A lone arginine stood at the edge of the binding site on the target, a hydrogenase maturation protease from Pseudomonadota. It was the only basic residue on a surface made largely of aliphatic side chains and carboxylates.

Target sequence: MTGRGTLIVGVGNRDRGDDAVGCVVAAALAGRVPAGVACIDHDGEPLGLMACWEGAARVVLVDAVASGAAPGHIVRYDLAREPLPADVAPCSTHAVGLPQAVELARVLGRLPPAIRFIGVEGAAFDAGRGLSPPVGEAAEAVVTEILAGLG

Starting sequence of the 84-residue minibinder: DDDDDDEEARRRIATSLIKIFLEALRIFRRARRNGEDPRDELRELKTEFERELEKFRRFRGGDEEFEREILGEMLDALEDMIRQ

Modelled complex:
């Protein structure tokens, strides 16, 4: 209905180590964002992801990536202008559909007019609840960055 | 547990459906640039899409109306590519 504002989506699995980084960022932002900004978690299922961003004016996606870079390394893509590169594939367990969802939405004319991806390189994705230290530090930096951009 | 396995399976099948569609689109566009006839290959991909769609329909969850709309648009587009 009024989904024309900014949506921040933490993509990931809370129970899979560094795969929780998007969820942690979204949780840290909740209650701290200005009016007109919503924060949600999402498991990355591509059709459901398209449903949740339908009608949004701006989307920020935050997710873990597994590209061989150092843990905690942060990558940024303007998905309105470029596809999410295949070699920045999010971890195999939850992000299998994210690049595909973005491309499908683009092809079908359902991509938000402003959509950014912020990826954090993970170290460990085993079952468990904690972020590794470098990923946790990156999560804090991402939260600060997003808040500064909203402000 | 069983909900986590279902979520992963559903995500993988949805991703597969999209990959098949995007591959069909890539083949269609290349064939038009090169003056080739892609119809046999597109029909194979449509058959594969329909098999994956049947698997997807066994899962509950998500926004069923939105998903039906998107999946319908993809299937319609596949059929259009074959007819051209």

That arginine, R110, formed salt bridges with E69 and E73 in helix 3 of the binder. Helices 1 and 3 together covered target L47, M50, V96, L104, V107 and L108. Each mutant was made from the best design so far, called the template, and compared with it. All structures and binding effects were computed, and none was measured.

## Mutant 1

Predicted binding improved after K19I. In helix 1, the lysine had rested against target Q100, whereas the isoleucine met V96, plausibly a better partner for a branched hydrocarbon. Elsewhere, binder R29 gained a salt bridge to target E103 and binder M74 reached L108, while binder R10 lost its bridge to E45. K19I was carried forward.

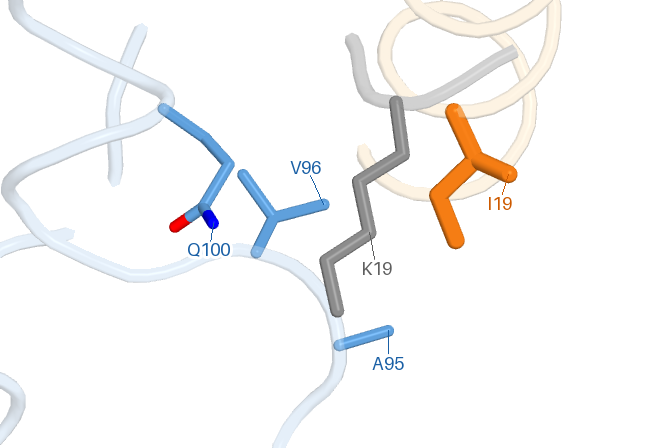
K19I near target A95, V96 and Q100, with the old side chain gray, the new one orange and target residues blue. Only one of the repeated predictions is pictured each time, with dashes for its possible hydrogen bonds; only those that persist from model to model count as bonds in the text.

## Mutant 2

With R11K/L22H/I70R/M74N, computed binding went down sharply. No reliable placement of the binder emerged, so the new contacts were unknown. In the template, I70 and M74 of helix 3 had covered target L47, M50, L104 and L108. Charged or polar replacements probably suited that nonpolar surface poorly, although no substitution could be singled out.

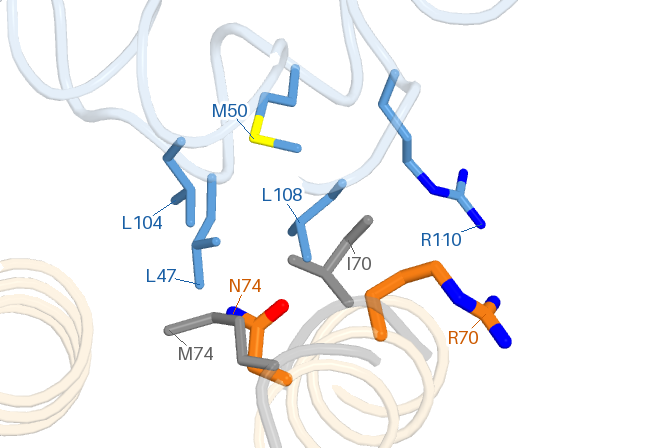
I70R and M74N laid onto the template's pose, with target L47, M50, L104, L108 and R110.

## Mutant 3

The calculations indicated that I18M/F21Y/L71M/M74S strongly disfavored complex formation. Binder Y21 and M71 kept their predecessors' partners, but M18 lost target V96, and the short S74 only grazed target L104 and L108. Thinner hydrophobic coverage may have contributed to the decline.

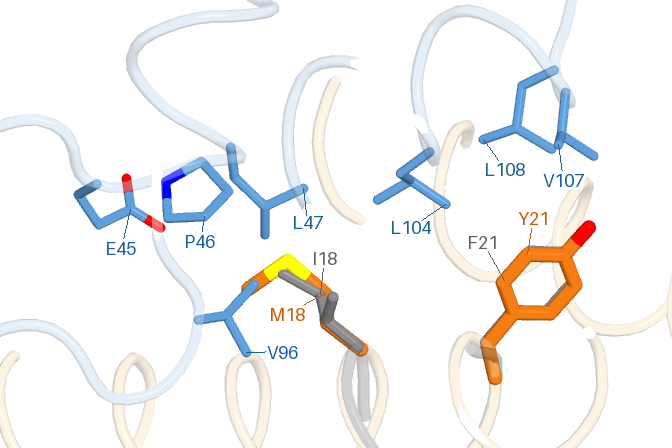
I18M and F21Y with target P46, L47, V96, L104 and V107.

## Mutant 4

When E67Q was applied, binding was expected to persist essentially unchanged. Glutamate and glutamine both lay against target L47 from helix 3, suggesting that this contact did not require a charge. The template was retained.

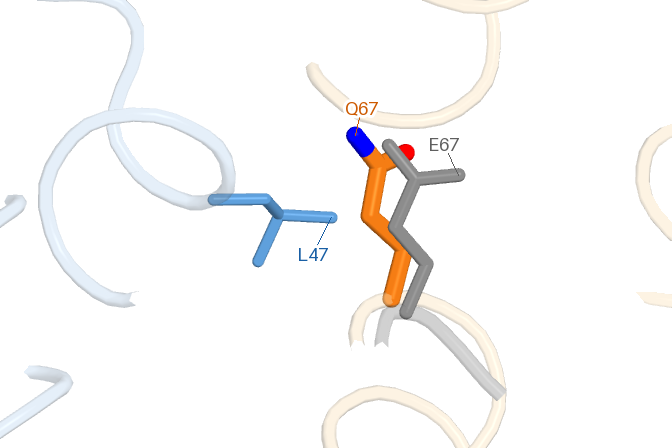
E67Q beside target L47.

## Mutant 5

Following E8R, the target was predicted to be bound about as well as by the template. Neither side chain at this helix 1 position engaged the target steadily, which probably explained the tolerance of a reversed charge. E8R was not kept.

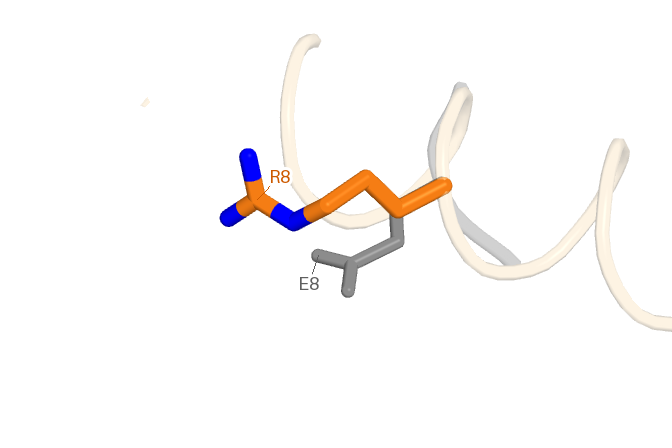
E8R, with no target residue close enough to be drawn.

## Mutant 6

Modelled binding was about the same after E7R. This neighboring position also lacked a stable partner before and after substitution. Binder L25 lost its contact with target V107 at no evident cost, and the template stayed in place.

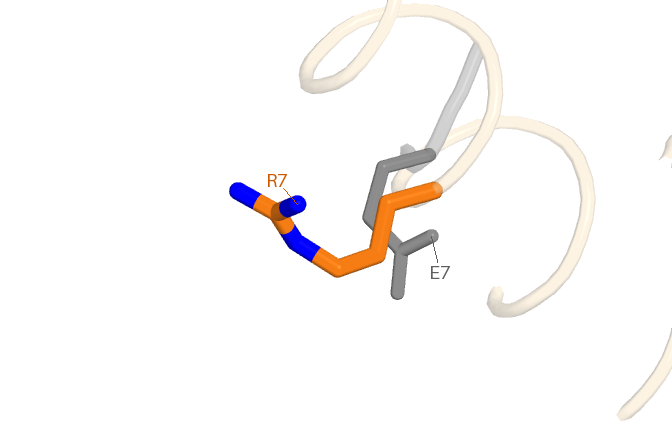
E7R, with no target residue within drawing range.

## Mutant 7

For R29H/E67L/L71K/E73A, predicted binding went down. The binder lost the salt bridges from R29 to target E103 and from E73 to target R110. Although L67 still met target L47, K71 scarcely reached it and binder I70 lost that contact. Both the missing charge pairs and the looser packing could have mattered.

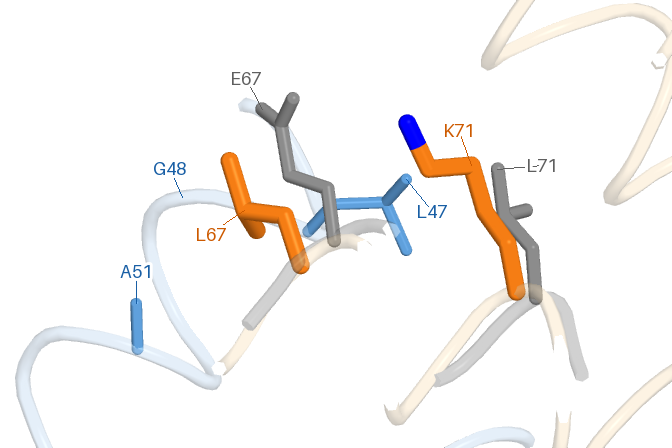
E67L and L71K with target L47, G48 and A51.

## Mutant 8

According to the calculations, L22Q/R29F/F66L/M74F heavily disfavored the complex. In helix 1, Q22 made only glancing contacts and F29 could not replace the bridge to target E103. In helix 3, L66 gave up target M50, which the bulkier F74 now touched. New contacts, including binder F56 with target L47, apparently did not compensate.

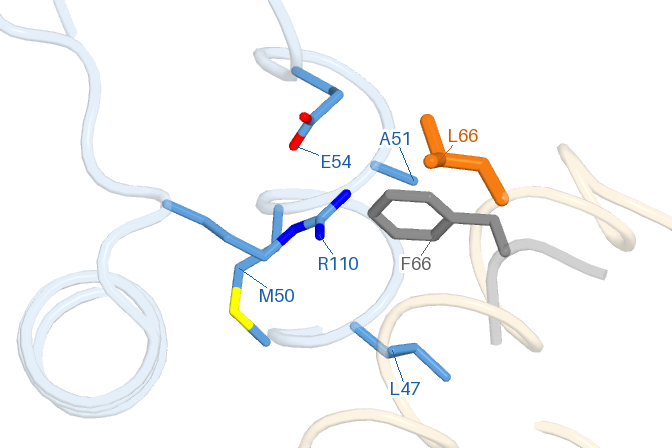
F66L with target L47, M50, A51, E54 and R110.

## Mutant 9

When A14V/F21P/L71V/E73Q was introduced, the interaction was expected to weaken greatly. V14 gained packing against target E45 and L47, and Q73 exchanged a salt bridge for hydrogen bonds to target R110 and the L108 backbone. However, V71 hardly reached target L47, and P21 surrendered most of the ring's contact with L104 and V107. Proline, which lacks a backbone amide hydrogen, may also have destabilized helix 1.

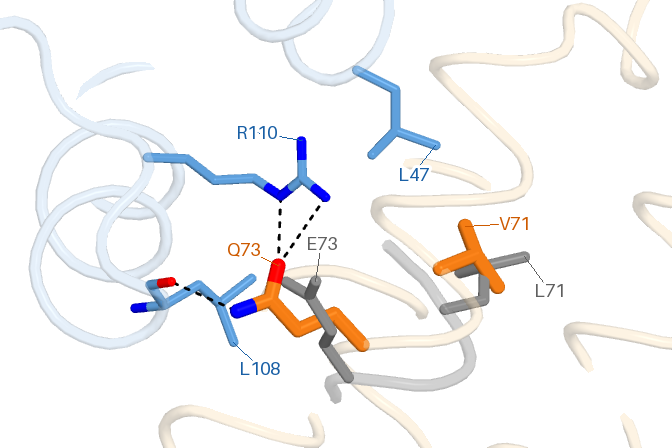
E73Q and L71V with target L47, L108 and R110.

## Mutant 10

Following F56Y, the mutant was predicted to bind about as well as the template. This helix 2 position had no persistent target contact with either ring, so the added hydroxyl presumably found nothing to engage across the interface. The template was unchanged.

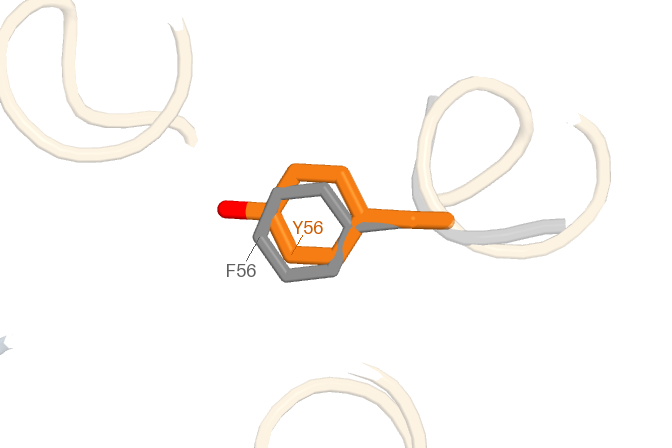
F56Y, with no target residue near enough to appear.

## Mutant 11

Computed binding was reduced after R11L/L22N/F66M/E73D. D73 preserved the bridge to target R110, but L11 lost the one to D43, N22 no longer met Q100, and M66 released M50. Binder R29 also parted from target E103, so the cost may have extended beyond the substituted positions.

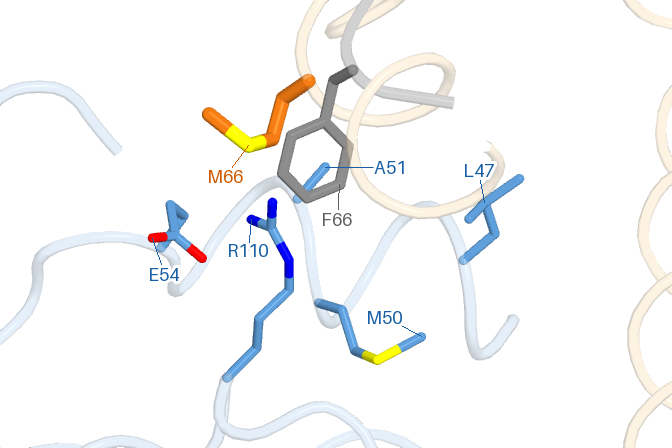
F66M with target L47, M50, A51, E54 and R110.

## Mutant 12

With I18V/F21Y/I70W/M74I, predicted binding fell steeply. The complex could not be modelled with confidence, leaving only the old contacts as a guide. Binder I18 had nestled among target P46, L47, V96 and L104, and I70 against L47, M50 and R110. Shrinking one while greatly enlarging the other may have spoiled the fit.

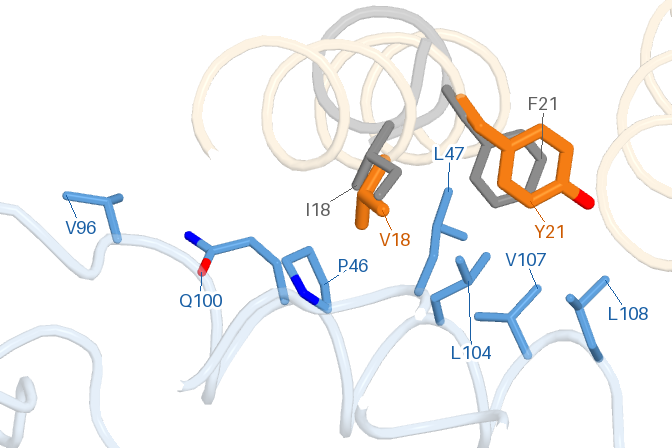
I18V and F21Y with target P46, L47, V96, L104 and V107.

## Mutant 13

The calculations indicated that I18W/F66V/I70W/M74Y made complex formation far less favorable. Again, no dependable binding geometry was obtained. Large aromatic rings replaced three aliphatic side chains that had faced the target's leucines, so crowding was a plausible but unconfirmed cause.

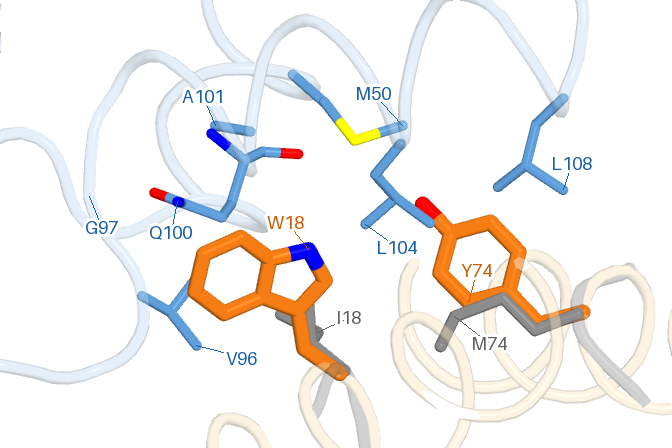
I18W and M74Y superimposed on the template's pose, with target M50, V96, Q100, L104 and L108.

## Mutant 14

When R29Q was applied, binding was expected to weaken. The helix 1 arginine had paired with target E103, whereas the shorter, neutral glutamine found no lasting partner. Binder I70 gained contact with target L108, evidently without making up the difference. This single substitution gave the most direct support for the salt bridge, which mutants 7, 8 and 11 had also lost.

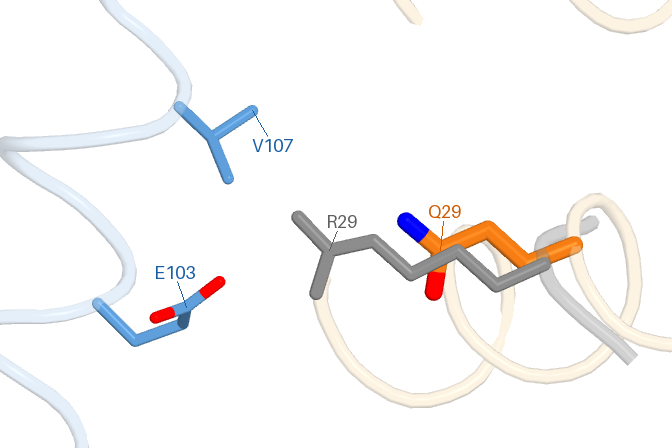
R29Q with target E103 and V107.

## Mutant 15

Following E7R/F56Y/E67Q/E69Q, the target was predicted to be bound better than by the template. The contacts did not explain the gain: R7 and Y56 had no steady partners, Q67 stayed on target L47, Q69 lost a bridge to target R110, and binder M74 left L108.

Reducing the binder's negative charge may have eased repulsion from the acidic site. However, E7R, F56Y and E67Q had each been neutral alone, and E69Q was never tested separately, so none could be credited. All four were carried forward.

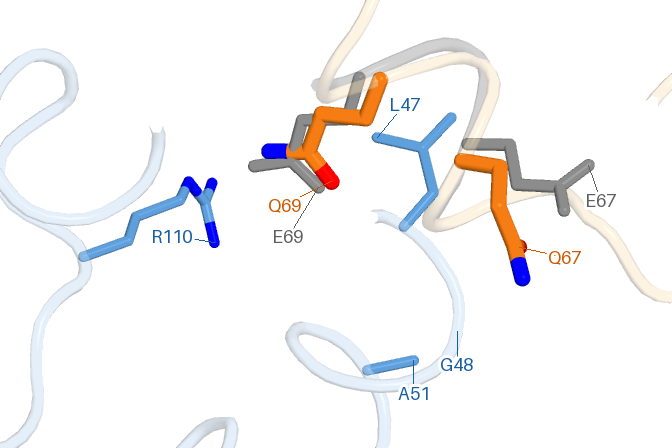
E67Q and E69Q with target L47, G48, A51 and R110.

## Mutant 16

Predicted binding after D1S/R11L/F66I/E73D roughly matched that of the new template. The binder's first residue remained unengaged, L11 lost the bridge to target D43, and I66 lost M50. D73 kept its bridge to target R110 and, together with binder M74, gained contact with L108, perhaps offsetting those losses. The substitutions were not adopted.

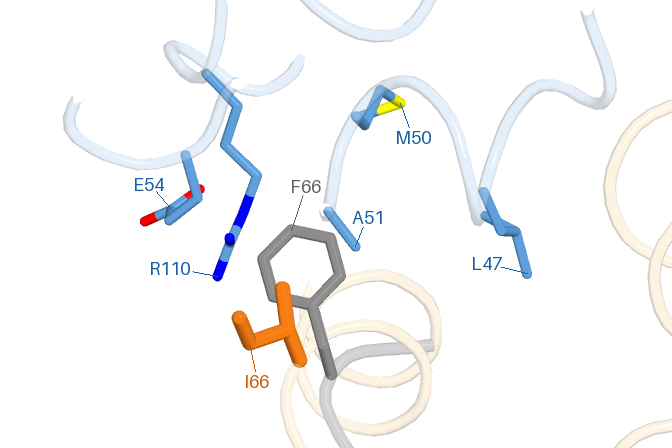
F66I with target L47, M50, A51, E54 and R110.

## The design and its site

The best design was mutant 15, which carried E7R/K19I/F56Y/E67Q/E69Q relative to the starting sequence. It was predicted to bind far better than the start, through a confidently modelled interface.

Final sequence: DDDDDDREARRRIATSLIIIFLEALRIFRRARRNGEDPRDELRELKTEFERELEKYRRFRGGDEEFQRQILGEMLDALEDMIRQ

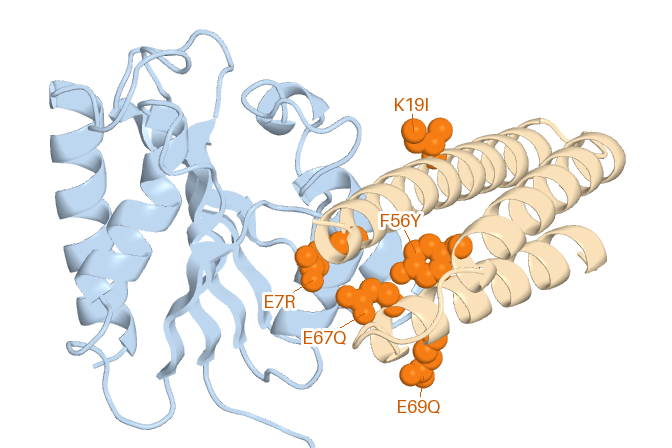
The whole final complex, with the target pale blue, the binder pale orange and side chains that differ from the start as orange spheres.

The predictions favored a closely fitted hydrophobic face across two binder helices. On helix 1, this meant branched aliphatic residues at 18 and 19, both meeting target V96, with F21 against target L104 and V107 and L22 against Q100. On helix 3, it meant I70 and L71 over target L47 and a flexible M74 against L104. Around that face, the models favored R29 opposite target E103 and retained an acidic residue at 73 opposite R110, on a binder less negative overall than the start. Binder positions 11 and 66 accepted aliphatic replacements in one combination.

The predictions argued against removing R29 and, less directly, against polar residues or larger rings within the hydrophobic face and proline within helix 1. Every mutant that altered binder I18, F21, I70 or M74 was computed to bind far worse, but each carried several substitutions, so that warning applied to the packed surface as a whole.